The binder covers a patch of a bacterial S-type pyocin domain-containing protein where loops, short strands and helices meet, mixing acidic side chains with exposed aromatic rings. It is an antibody Fv, with residues numbered sequentially along each chain. Every structure and outcome here is computed, so nothing said about binding has been measured.

Target sequence: MLSSPYGETNAKGKYSGRDYNSDKAGGPIQDLDWKTATIDREGVDKVKLHTGRFGESAENVVMIDRLEKILKGELQPTDTDKRFYTHEIRELERYRAVGVLDGVSPDDDGVTWNNTHTATLEDYKLSSDRSLLYTPEALKAGDE

Starting design: VH: QVQLVESGPGRVKPSQTLSLTCTVSGDKSGLKMVQYNWIRQPAGKELEWIGRITDSESTKYNPSLKSRVTISVDRSKNEFSLTLNSVTAADTAVYFCGRFEIVYHRDYWGQGTLVTVSS VL: AIQMTQSPSTLSASVGDRVTITCRASQDILNLLAWYQQKPGKAPKLLIYDVDMLQSGVPTRFSGSGSGTEFTLTISSLQPDDFASYYCQQRFDGITFGRGTKVEIK

Predicted complex (target, then binder):
């Protein structure tokens, strides 16, 4: 167990390279596939619920706008949209599993986020490259 | 766009208390996982972290300064502050405030303010 | 406290040169290592976080590598805008900066 700004860690993500605490990640790593995602109203509402707990970010506003357009048939989903969608929903499931109430952001300097985020990347065998979860436009919006 | 501005006296007498305020403007994000830092740099020397405070008022301080430092936040004014007691000439530096994001890794720094400790 | 040993302290280089700056931590910092650029009279600017993650808007000629206790910042082809001081920073336990590397025109 090693100390970090994200609290105690006991594992390193094989695909993400991130250090985290596997005992506080909301369960074991699973073998999930983002390619099979079907984007629907229930899932987009879960994405909004989970991203909203962190406050409004320009990146997430752009990605959520894309998801809304996909629901209306105004935009075709890309691989990035599917990865973002499944990631946020799976991370919400892990938050619930560690006992965090919906909409709550724990006051723990990112401990819960780091553990659940890292495990979620590992569930889908993703690196920590932000371009896997965000379009170039979303990333640019975050910079402004 | 997020902007940080340090304010406070430019000169403090030895043994007195240095007080600085950082005003945060343009933060439309509402992000929760950010840390508000104070960093200083004496002329021609390395950067020295002083400490940080979170929105929940959780603090962490540089052990070498901890006995003299207090960092606080006033959310109603979008400000956070530094108090450094019992200053000496060694505390003369440019003082920066910083807003560091945990998730999105954006750092916002003030321009810095020179504080001179002299009689 | 974690010490960050940065070398060289000063580096003379020409435009187009490959520049390498090293940083060693006194203990394992679990890849919680950042690189900053600072120009005179300005606040530091974050270039790289988590060893090798390039900050948005930073040119791709900047790259980072390393793990555990030894880390490297590389500028693949030095540009006029890159003459500055560079600092490594650990975020494992509090924050500690390296002493800096001044990259000067040859």
């Amino acid at each position: 167990m090693l100390s970090s700004p994200y609290g105690e860690t006991n594992a390193k993500g094989k695909y993400s390279g991130r250090d985290y605490n596997s005992d506080k990640a909301g369960g074991p790593i699973q073998d999930l596939d983002w390619k099979t995602a079907t984007i629907d109203r229930e899932g987009v509402d879960k994405v909004k619920l989970h991203t909203g707990r962190f406050g409004e970010s320009a990146e997430n506003v752009v990605m959520i706008d894309r998801l809304e357009k996909i629901l209306k048939g105004e935009l075709q989903p890309t691989d990035t949209d599917k990865r973002f969608y499944t990631h946020e929903i799976r991370e919400l499931e892990r938050y619930r599993a560690v006992g965090v109430l919906d909409g709550v952001s724990p006051d723990d300097d990112g401990v819960t986020w780091n553990n659940t985020h890292t495990a979620t990347l590992e569930d889908y065998k993703l690196s920590s490259d932000r371009s896997l979860l965000y379009t170039p436009e979303a990333l640019k919006a975050g910079d402004e | 766009q997020v902007q940080l501005v340090e304010s406070g006296p430019g000169r403090v007498k030895p043994s007195q208390t240095l007080s600085l305020t950082c005003t945060v403007s343009g933060d439309k994000s509402g992000l929760k996982m950010v840390q508000y830092n104070w960093i200083r740099q004496p002329a021609g020397k390395e950067l020295e972290w002083i400490g940080r405070i979170t929105d929940s008022e959780s603090t962490k301080y540089n052990p070498s300064l901890k006995s003299r430092v207090t960092i606080s936040v006033d959310r109603s004014k979008n400000e956070f502050s530094l108090t450094l007691n019992s200053v000496t000439a060694a505390d003369t530096a440019v003082y920066f405030c910083g807003r560091f994001e945990i998730v999105y890794h954006r750092d916002y720094w003030g321009q810095g303010t020179l504080v001179t400790v002299s009689s | 406290a974690i010490q960050m040993t940065q070398s060289p302290s000063t580096l003379s280089a020409s435009v187009g040169d490959r520049v390498t700056i090293t940083c060693r931590a006194s203990q394992d910092i679990l890849n919680l290592l950042a690189w900053y650029q600072q120009k005179p009279g300005k606040a530091p600017k974050l270039l790289i976080y988590d060893v090798d993650m390039l900050q948005s808007g930073v040119p791709t000629r900047f790259s980072g590598s390393g793990s555990g206790t030894e880390f490297t910042l590389t500028i693949s082809s030095l540009q006029p805008d890159d003459f500055a001081s560079y600092y490594c920073q650990q975020r494992f336990d509090g924050i500690t900066f390296g002493r800096g590397t001044k990259v000067e025109i040859k």

Each candidate applies one or more swaps to the template, the best design so far, and is compared with it. The starting design is the first template.

What does heavy-chain p.Arg106Lys do? Predicted affinity is lower. In CDR-H3, Arg106 forms a salt bridge with target Glu59, lies against target Gly142 and hydrogen-bonds to its backbone. The lysine version cannot be placed reliably on the target. Lysine keeps the charge, so the likely loss is arginine's broad guanidinium group, which can serve several partners at once. The template stays.

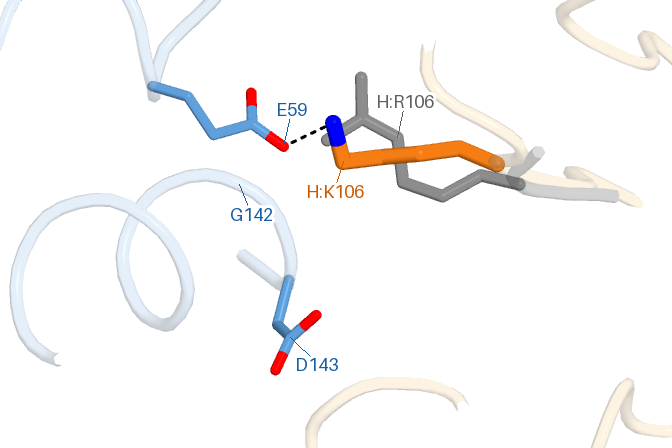
Heavy-chain p.Arg106Lys, with the old side chain gray, the new one orange, and target Glu59, Gly142 and Asp143 blue. Each close-up shows one of several predicted models, with close polar atoms joined by dashes; only those that persist from model to model count as bonds in the text.

How does heavy-chain p.Leu31Phe + p.Lys32Asn + p.Tyr104Lys fare? It is predicted to impair binding greatly and is dropped. In CDR-H1, Leu31 rests against target Ser57, while Lys32 contacts target Phe54 and Ser105 and makes a backbone hydrogen bond with Phe54. Tyr104 in CDR-H3 hydrogen-bonds to target Ser57 and Asn60 and lies against Glu59. The new arrangement is uncertain, and no single swap can be blamed.

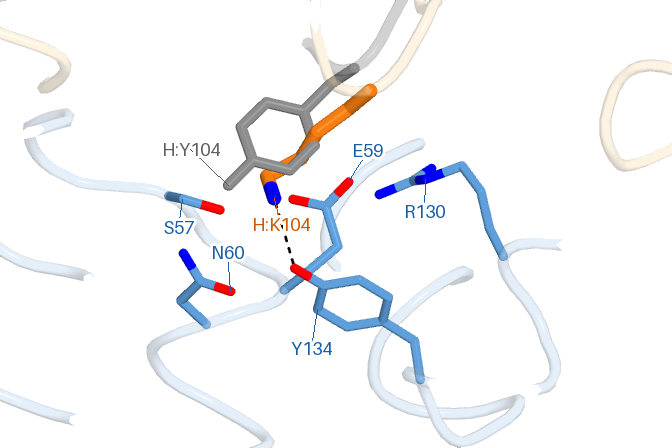
Heavy-chain p.Tyr104Lys with target Ser57, Glu59, Asn60, Arg130 and Tyr134.

What about heavy-chain p.Leu31Asn alone? This swap is computed to be unfavorable, so Leu31 remains. Asparagine is close to leucine in size but polar, and may be a poorer substitute for the nonpolar contact with target Ser57. That is an inference, since no dependable model of the new complex emerges.

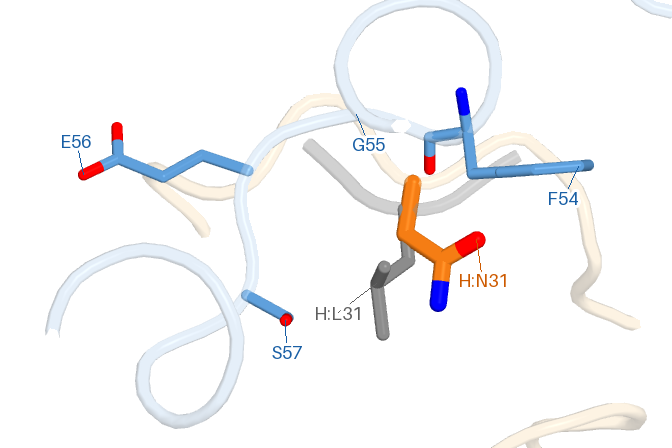
Heavy-chain p.Leu31Asn with target Phe54, Gly55, Glu56 and Ser57.

How does light-chain p.Leu32Ile compare? Predicted affinity falls, and the template is unchanged. Leu32 in CDR-L1 sits against target Pro5, whereas the isoleucine's contacts are unresolved. The two residues are equally large and both hydrophobic, which suggests that shape matters here: isoleucine branches closer to the backbone.

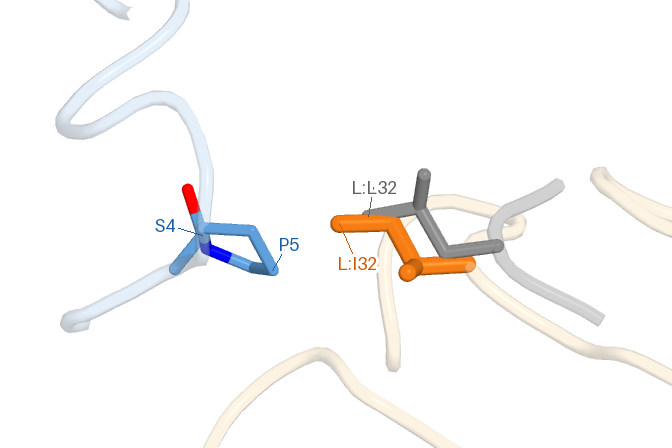
Light-chain p.Leu32Ile with target Ser4 and Pro5.

What follows from heavy-chain p.Thr54Arg? It is predicted to be harmful and is not kept. Thr54 in CDR-H2 only grazes target Asp107 and Asp109. Arginine would complement their charge, but the candidate has no well-defined position on the target, so the contacts do not explain the result. Nearby opposite charge evidently does not guarantee a gain.

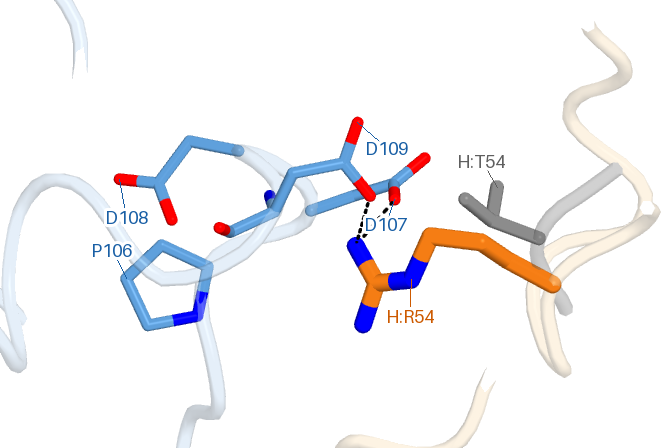
Heavy-chain p.Thr54Arg with target Pro106, Asp107, Asp108 and Asp109.

What happens with heavy-chain p.Arg52Val + p.Arg106Asp and light-chain p.Phe92Tyr? Predicted affinity is much lower, and all three are discarded. Valine cannot replace the salt bridge from Arg52 in CDR-H2 to target Asp109, and Asp106 brings negative charge to a position that faces target Glu59. Phe92 in CDR-L3, which lies along target Ser3 and Ser4, gains a hydroxyl. The charge changes are plausible culprits, but the swaps are not separated and the pose is unreliable.

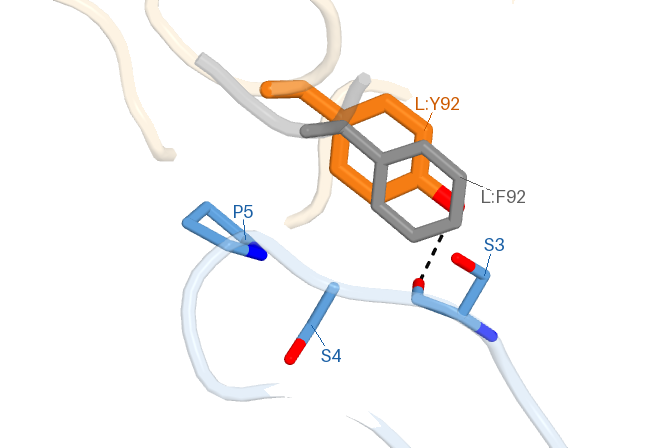
Light-chain p.Phe92Tyr with target Ser3, Ser4 and Pro5.

What is the effect of heavy-chain p.Leu31Tyr? It is computed to be strongly unfavorable, leaving the template as it is. Leucine's contact with target Ser57 gives way to no trustworthy placement. With asparagine also losing, and phenylalanine part of a losing combination, the position appears to prefer a medium-sized aliphatic side chain. A ring may be too bulky beside this target loop.

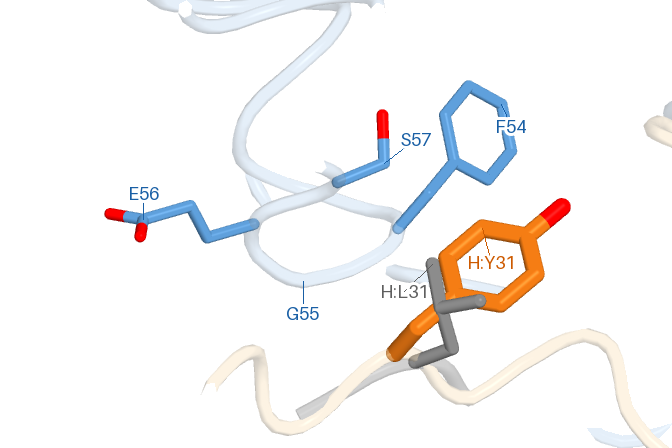
Heavy-chain p.Leu31Tyr with target Phe54, Gly55, Glu56 and Ser57.

Where does heavy-chain p.Val103Leu + p.Arg106Tyr with light-chain p.Phe92His lead? The set is predicted to impair binding and is set aside. Val103 in CDR-H3 leans on target Trp113, and leucine enlarges it. Tyr106 cannot form the salt bridge to target Glu59, and His92 offers a smaller, more polar ring where phenylalanine meets target Ser3 and Ser4. The new contacts are uncertain, though the result fits the other losses involving heavy-chain Arg106.

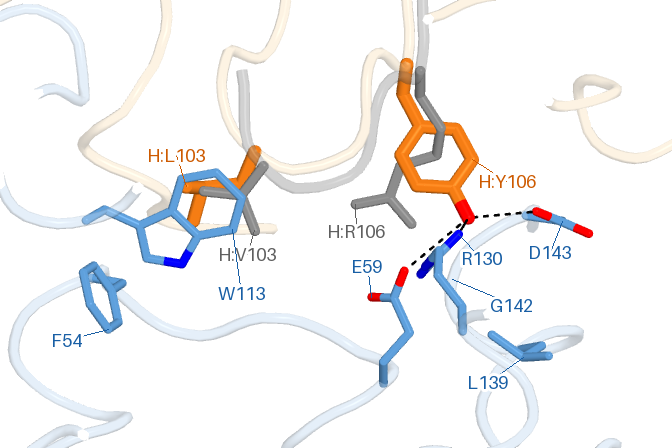
Heavy-chain p.Val103Leu + p.Arg106Tyr with target Phe54, Glu59, Trp113, Arg130, Gly142 and Asp143.

How does heavy-chain p.Gly30Pro + p.Ser56Val + p.Val103Ala turn out? Predicted affinity is lower, so the template stands. Gly30 in CDR-H1 skims target Phe54, Gly55 and Glu56, and proline restricts its backbone. Valine lacks the hydroxyl with which Ser56 in CDR-H2 hydrogen-bonds to target Asp107, and Ala103 offers less surface to target Trp113. Any of these could matter, and no settled pose is available to help distinguish them.

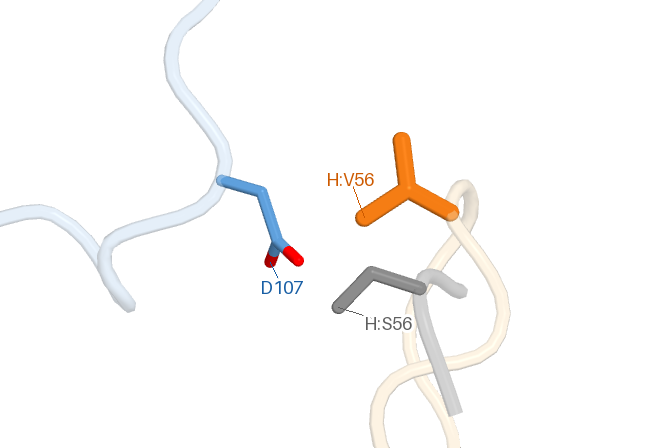
Heavy-chain p.Ser56Val with target Asp107.

What comes of heavy-chain p.Ser56Arg with light-chain p.Leu30Phe + p.Tyr49Glu? The combination is computed to be unfavorable and goes no further. Arg56 replaces the short hydrogen-bonding partner of target Asp107 with a long one. Leu30 in CDR-L1 contacts target Asp19, while framework Tyr49 just brushes target Arg130. Both new charges look complementary on paper, yet the complex is not modelled with confidence and the cause stays open.

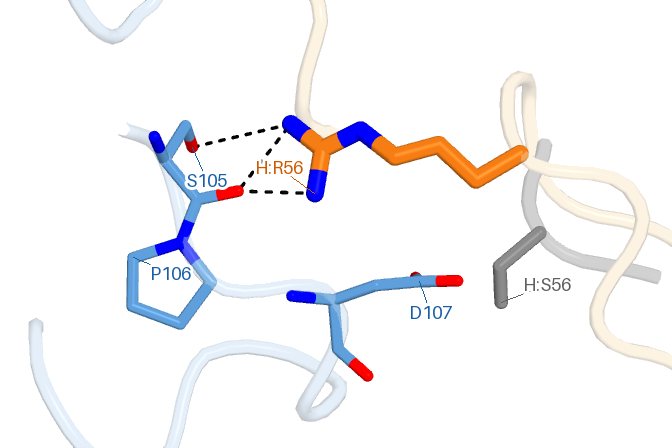
Heavy-chain p.Ser56Arg with target Ser105, Pro106 and Asp107.

What does light-chain p.Leu32Phe do? Predicted affinity is higher, and this candidate becomes the template. Where leucine meets only target Pro5, phenylalanine spreads across Ser4, Pro5 and Tyr6. Aromatic rings often sit well against proline and other rings. Set beside the isoleucine result, this suggests that reach and a flat face count for more here than hydrophobicity alone.

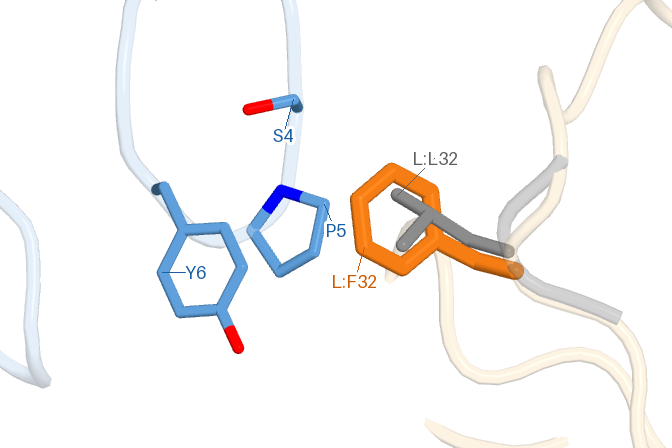
Light-chain p.Leu32Phe with target Ser4, Pro5 and Tyr6.

How does light-chain p.Phe92Lys fare? It is predicted to improve binding and joins Phe32 in the template. The ring's contact with target Ser3 and Ser4 is exchanged for a hydrogen bond to the Ser3 backbone, so a flexible donor may suit this polar spot. Elsewhere, heavy-chain Leu31 gains contact with target Gly55, heavy-chain Ile102 gains a backbone hydrogen bond to target Tyr6, and heavy-chain Tyr104 loses touch with target Glu59. The benefit may therefore not be purely local.

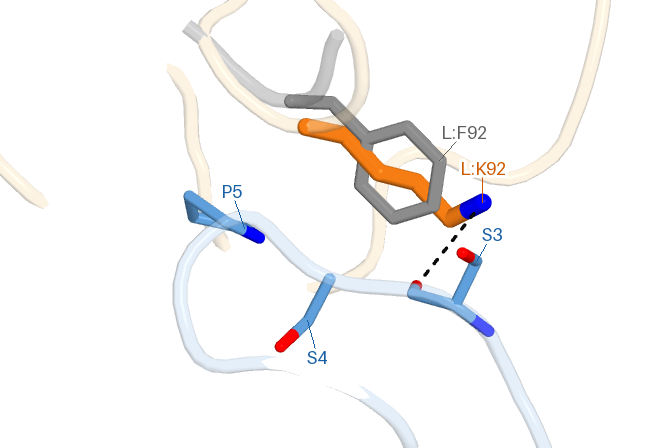
Light-chain p.Phe92Lys with target Ser3, Ser4 and Pro5.

What happens with heavy-chain p.Asp55Ser + p.Val103Pro + p.Tyr104Asp? The set is predicted to be very harmful and is rejected. Position 55 in CDR-H2 has no lasting target contact either way, and Pro103 adds target Phe54 to the contact with Trp113. Asp104, however, loses tyrosine's hold on target Ser57 and Asn60. Heavy-chain Ser29, Lys32 and Ile102 also lose links to target Glu56, Ser105 and Tyr6, respectively. Removing the tyrosine is a likely cause, although proline could also distort CDR-H3.

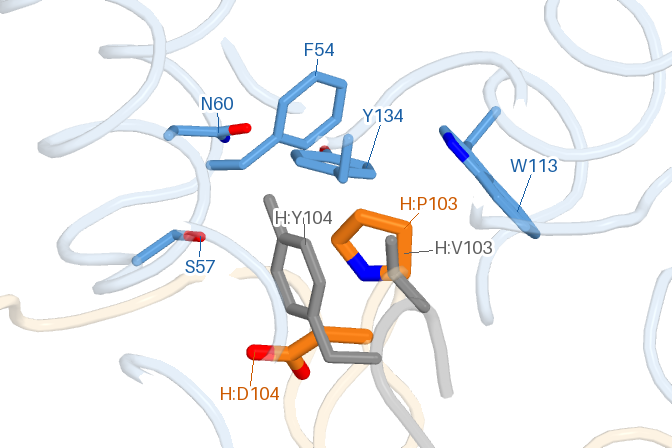
Heavy-chain p.Val103Pro + p.Tyr104Asp with target Phe54, Ser57, Asn60, Trp113 and Tyr134.

What about heavy-chain p.Ile102Thr? Predicted affinity drops sharply, so Ile102 stays in CDR-H3. Threonine preserves the backbone hydrogen bond to target Tyr6 but gives up isoleucine's close fit against Tyr6 and Asp109. Both residues branch near the backbone, so the missing nonpolar bulk is the probable reason.

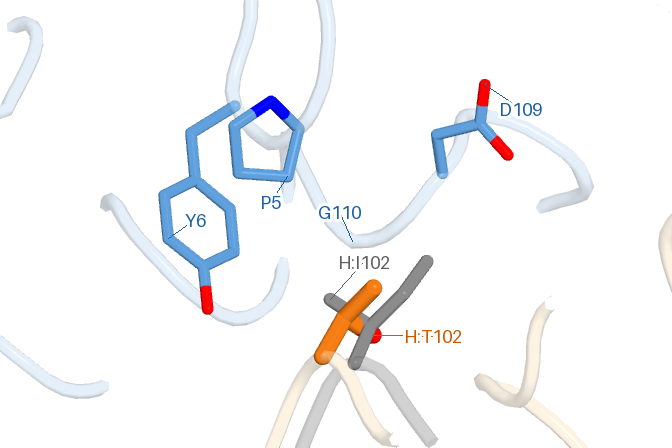
Heavy-chain p.Ile102Thr with target Pro5, Tyr6, Asp109 and Gly110.

How does heavy-chain p.Val103Met + p.His105Tyr with light-chain p.Met53Asp compare? It is computed to be strongly favorable, and all three swaps enter the template. Met103 reaches target Phe54 as well as Trp113, and a flexible, sulfur-containing side chain is a good match for aromatic rings. His105 in CDR-H3 grazes target Tyr6, and Met53 in CDR-L2 grazes target Ser128, Asp129 and Arg130, but neither replacement holds a consistent contact.

The binder also shifts. The backbone hydrogen bond to target Glu56 passes from heavy-chain Ser29 to Gly30, and heavy-chain Arg52 gains a salt bridge to target Asp107. Heavy-chain Lys32 trades target Ser105 for Gly55, which heavy-chain Leu31 leaves. Methionine cannot take sole credit, particularly as proline reaches the same rings in a losing candidate.

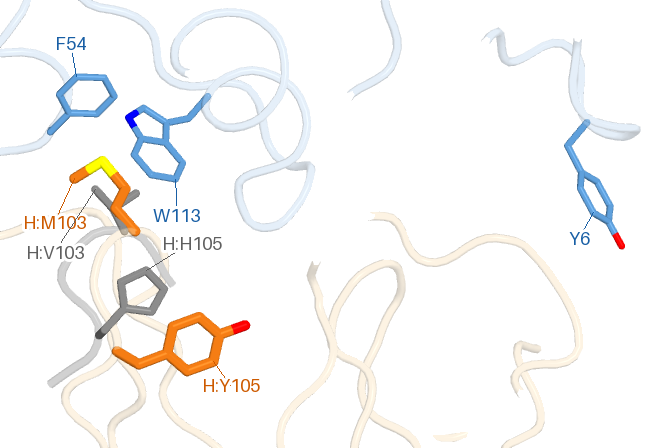
Heavy-chain p.Val103Met + p.His105Tyr with target Tyr6, Phe54 and Trp113.

This last template is the best design overall, with much higher predicted affinity than the start and a confidently modelled interface. It carries heavy-chain p.Val103Met + p.His105Tyr and light-chain p.Leu32Phe + p.Met53Asp + p.Phe92Lys.

Final design: VH: QVQLVESGPGRVKPSQTLSLTCTVSGDKSGLKMVQYNWIRQPAGKELEWIGRITDSESTKYNPSLKSRVTISVDRSKNEFSLTLNSVTAADTAVYFCGRFEIMYYRDYWGQGTLVTVSS VL: AIQMTQSPSTLSASVGDRVTITCRASQDILNFLAWYQQKPGKAPKLLIYDVDDLQSGVPTRFSGSGSGTEFTLTISSLQPDDFASYYCQQRKDGITFGRGTKVEIK

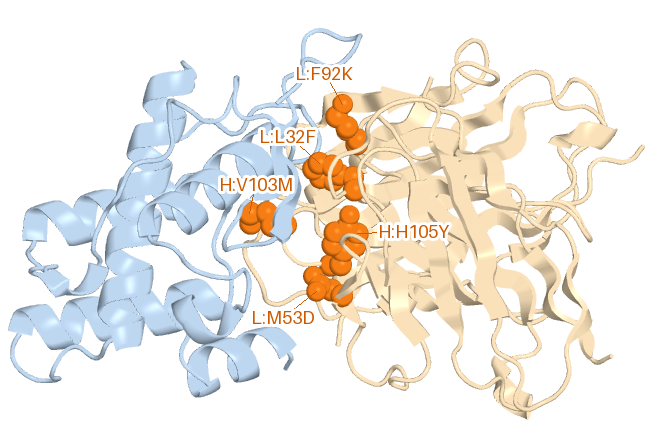
The whole final complex, with the target pale blue, the binder pale orange and the side chains that differ from the start as orange spheres.

For this target, the predictions favor positive and polar heavy-chain groups facing its acidic residues. In the final model, Arg52 pairs with target Asp107 and Asp109, supported by Lys60, Gln35 and Ser58. Arg106 pairs with target Glu59 and Asp143, despite the nearby like charge of target Arg130. They also favor nonpolar and aromatic bulk in the heavy chain: Met33 and Met103 at target Phe54, Met103 and Tyr104 at Trp113, Ile102 at Asp109, and Leu31 at Ser57, with CDR-H1 backbone hydrogen bonds alongside.

In the light chain, they favor an aromatic ring at 32 and lysine at 92, though both end up with new partners. Phe32 lies against target Gly110, Val111 and Asn114, and Lys92 forms a salt bridge with target Glu8. Light-chain Asp50 adds another with target Arg18.

The predictions argue against replacing heavy-chain Arg106, even with lysine, putting a polar or aromatic residue at heavy-chain 31, trimming heavy-chain Ile102 to threonine, or using isoleucine at light-chain 32. Less directly, they discourage removing heavy-chain Tyr104. Adding arginine merely because the target is acidic nearby finds no support.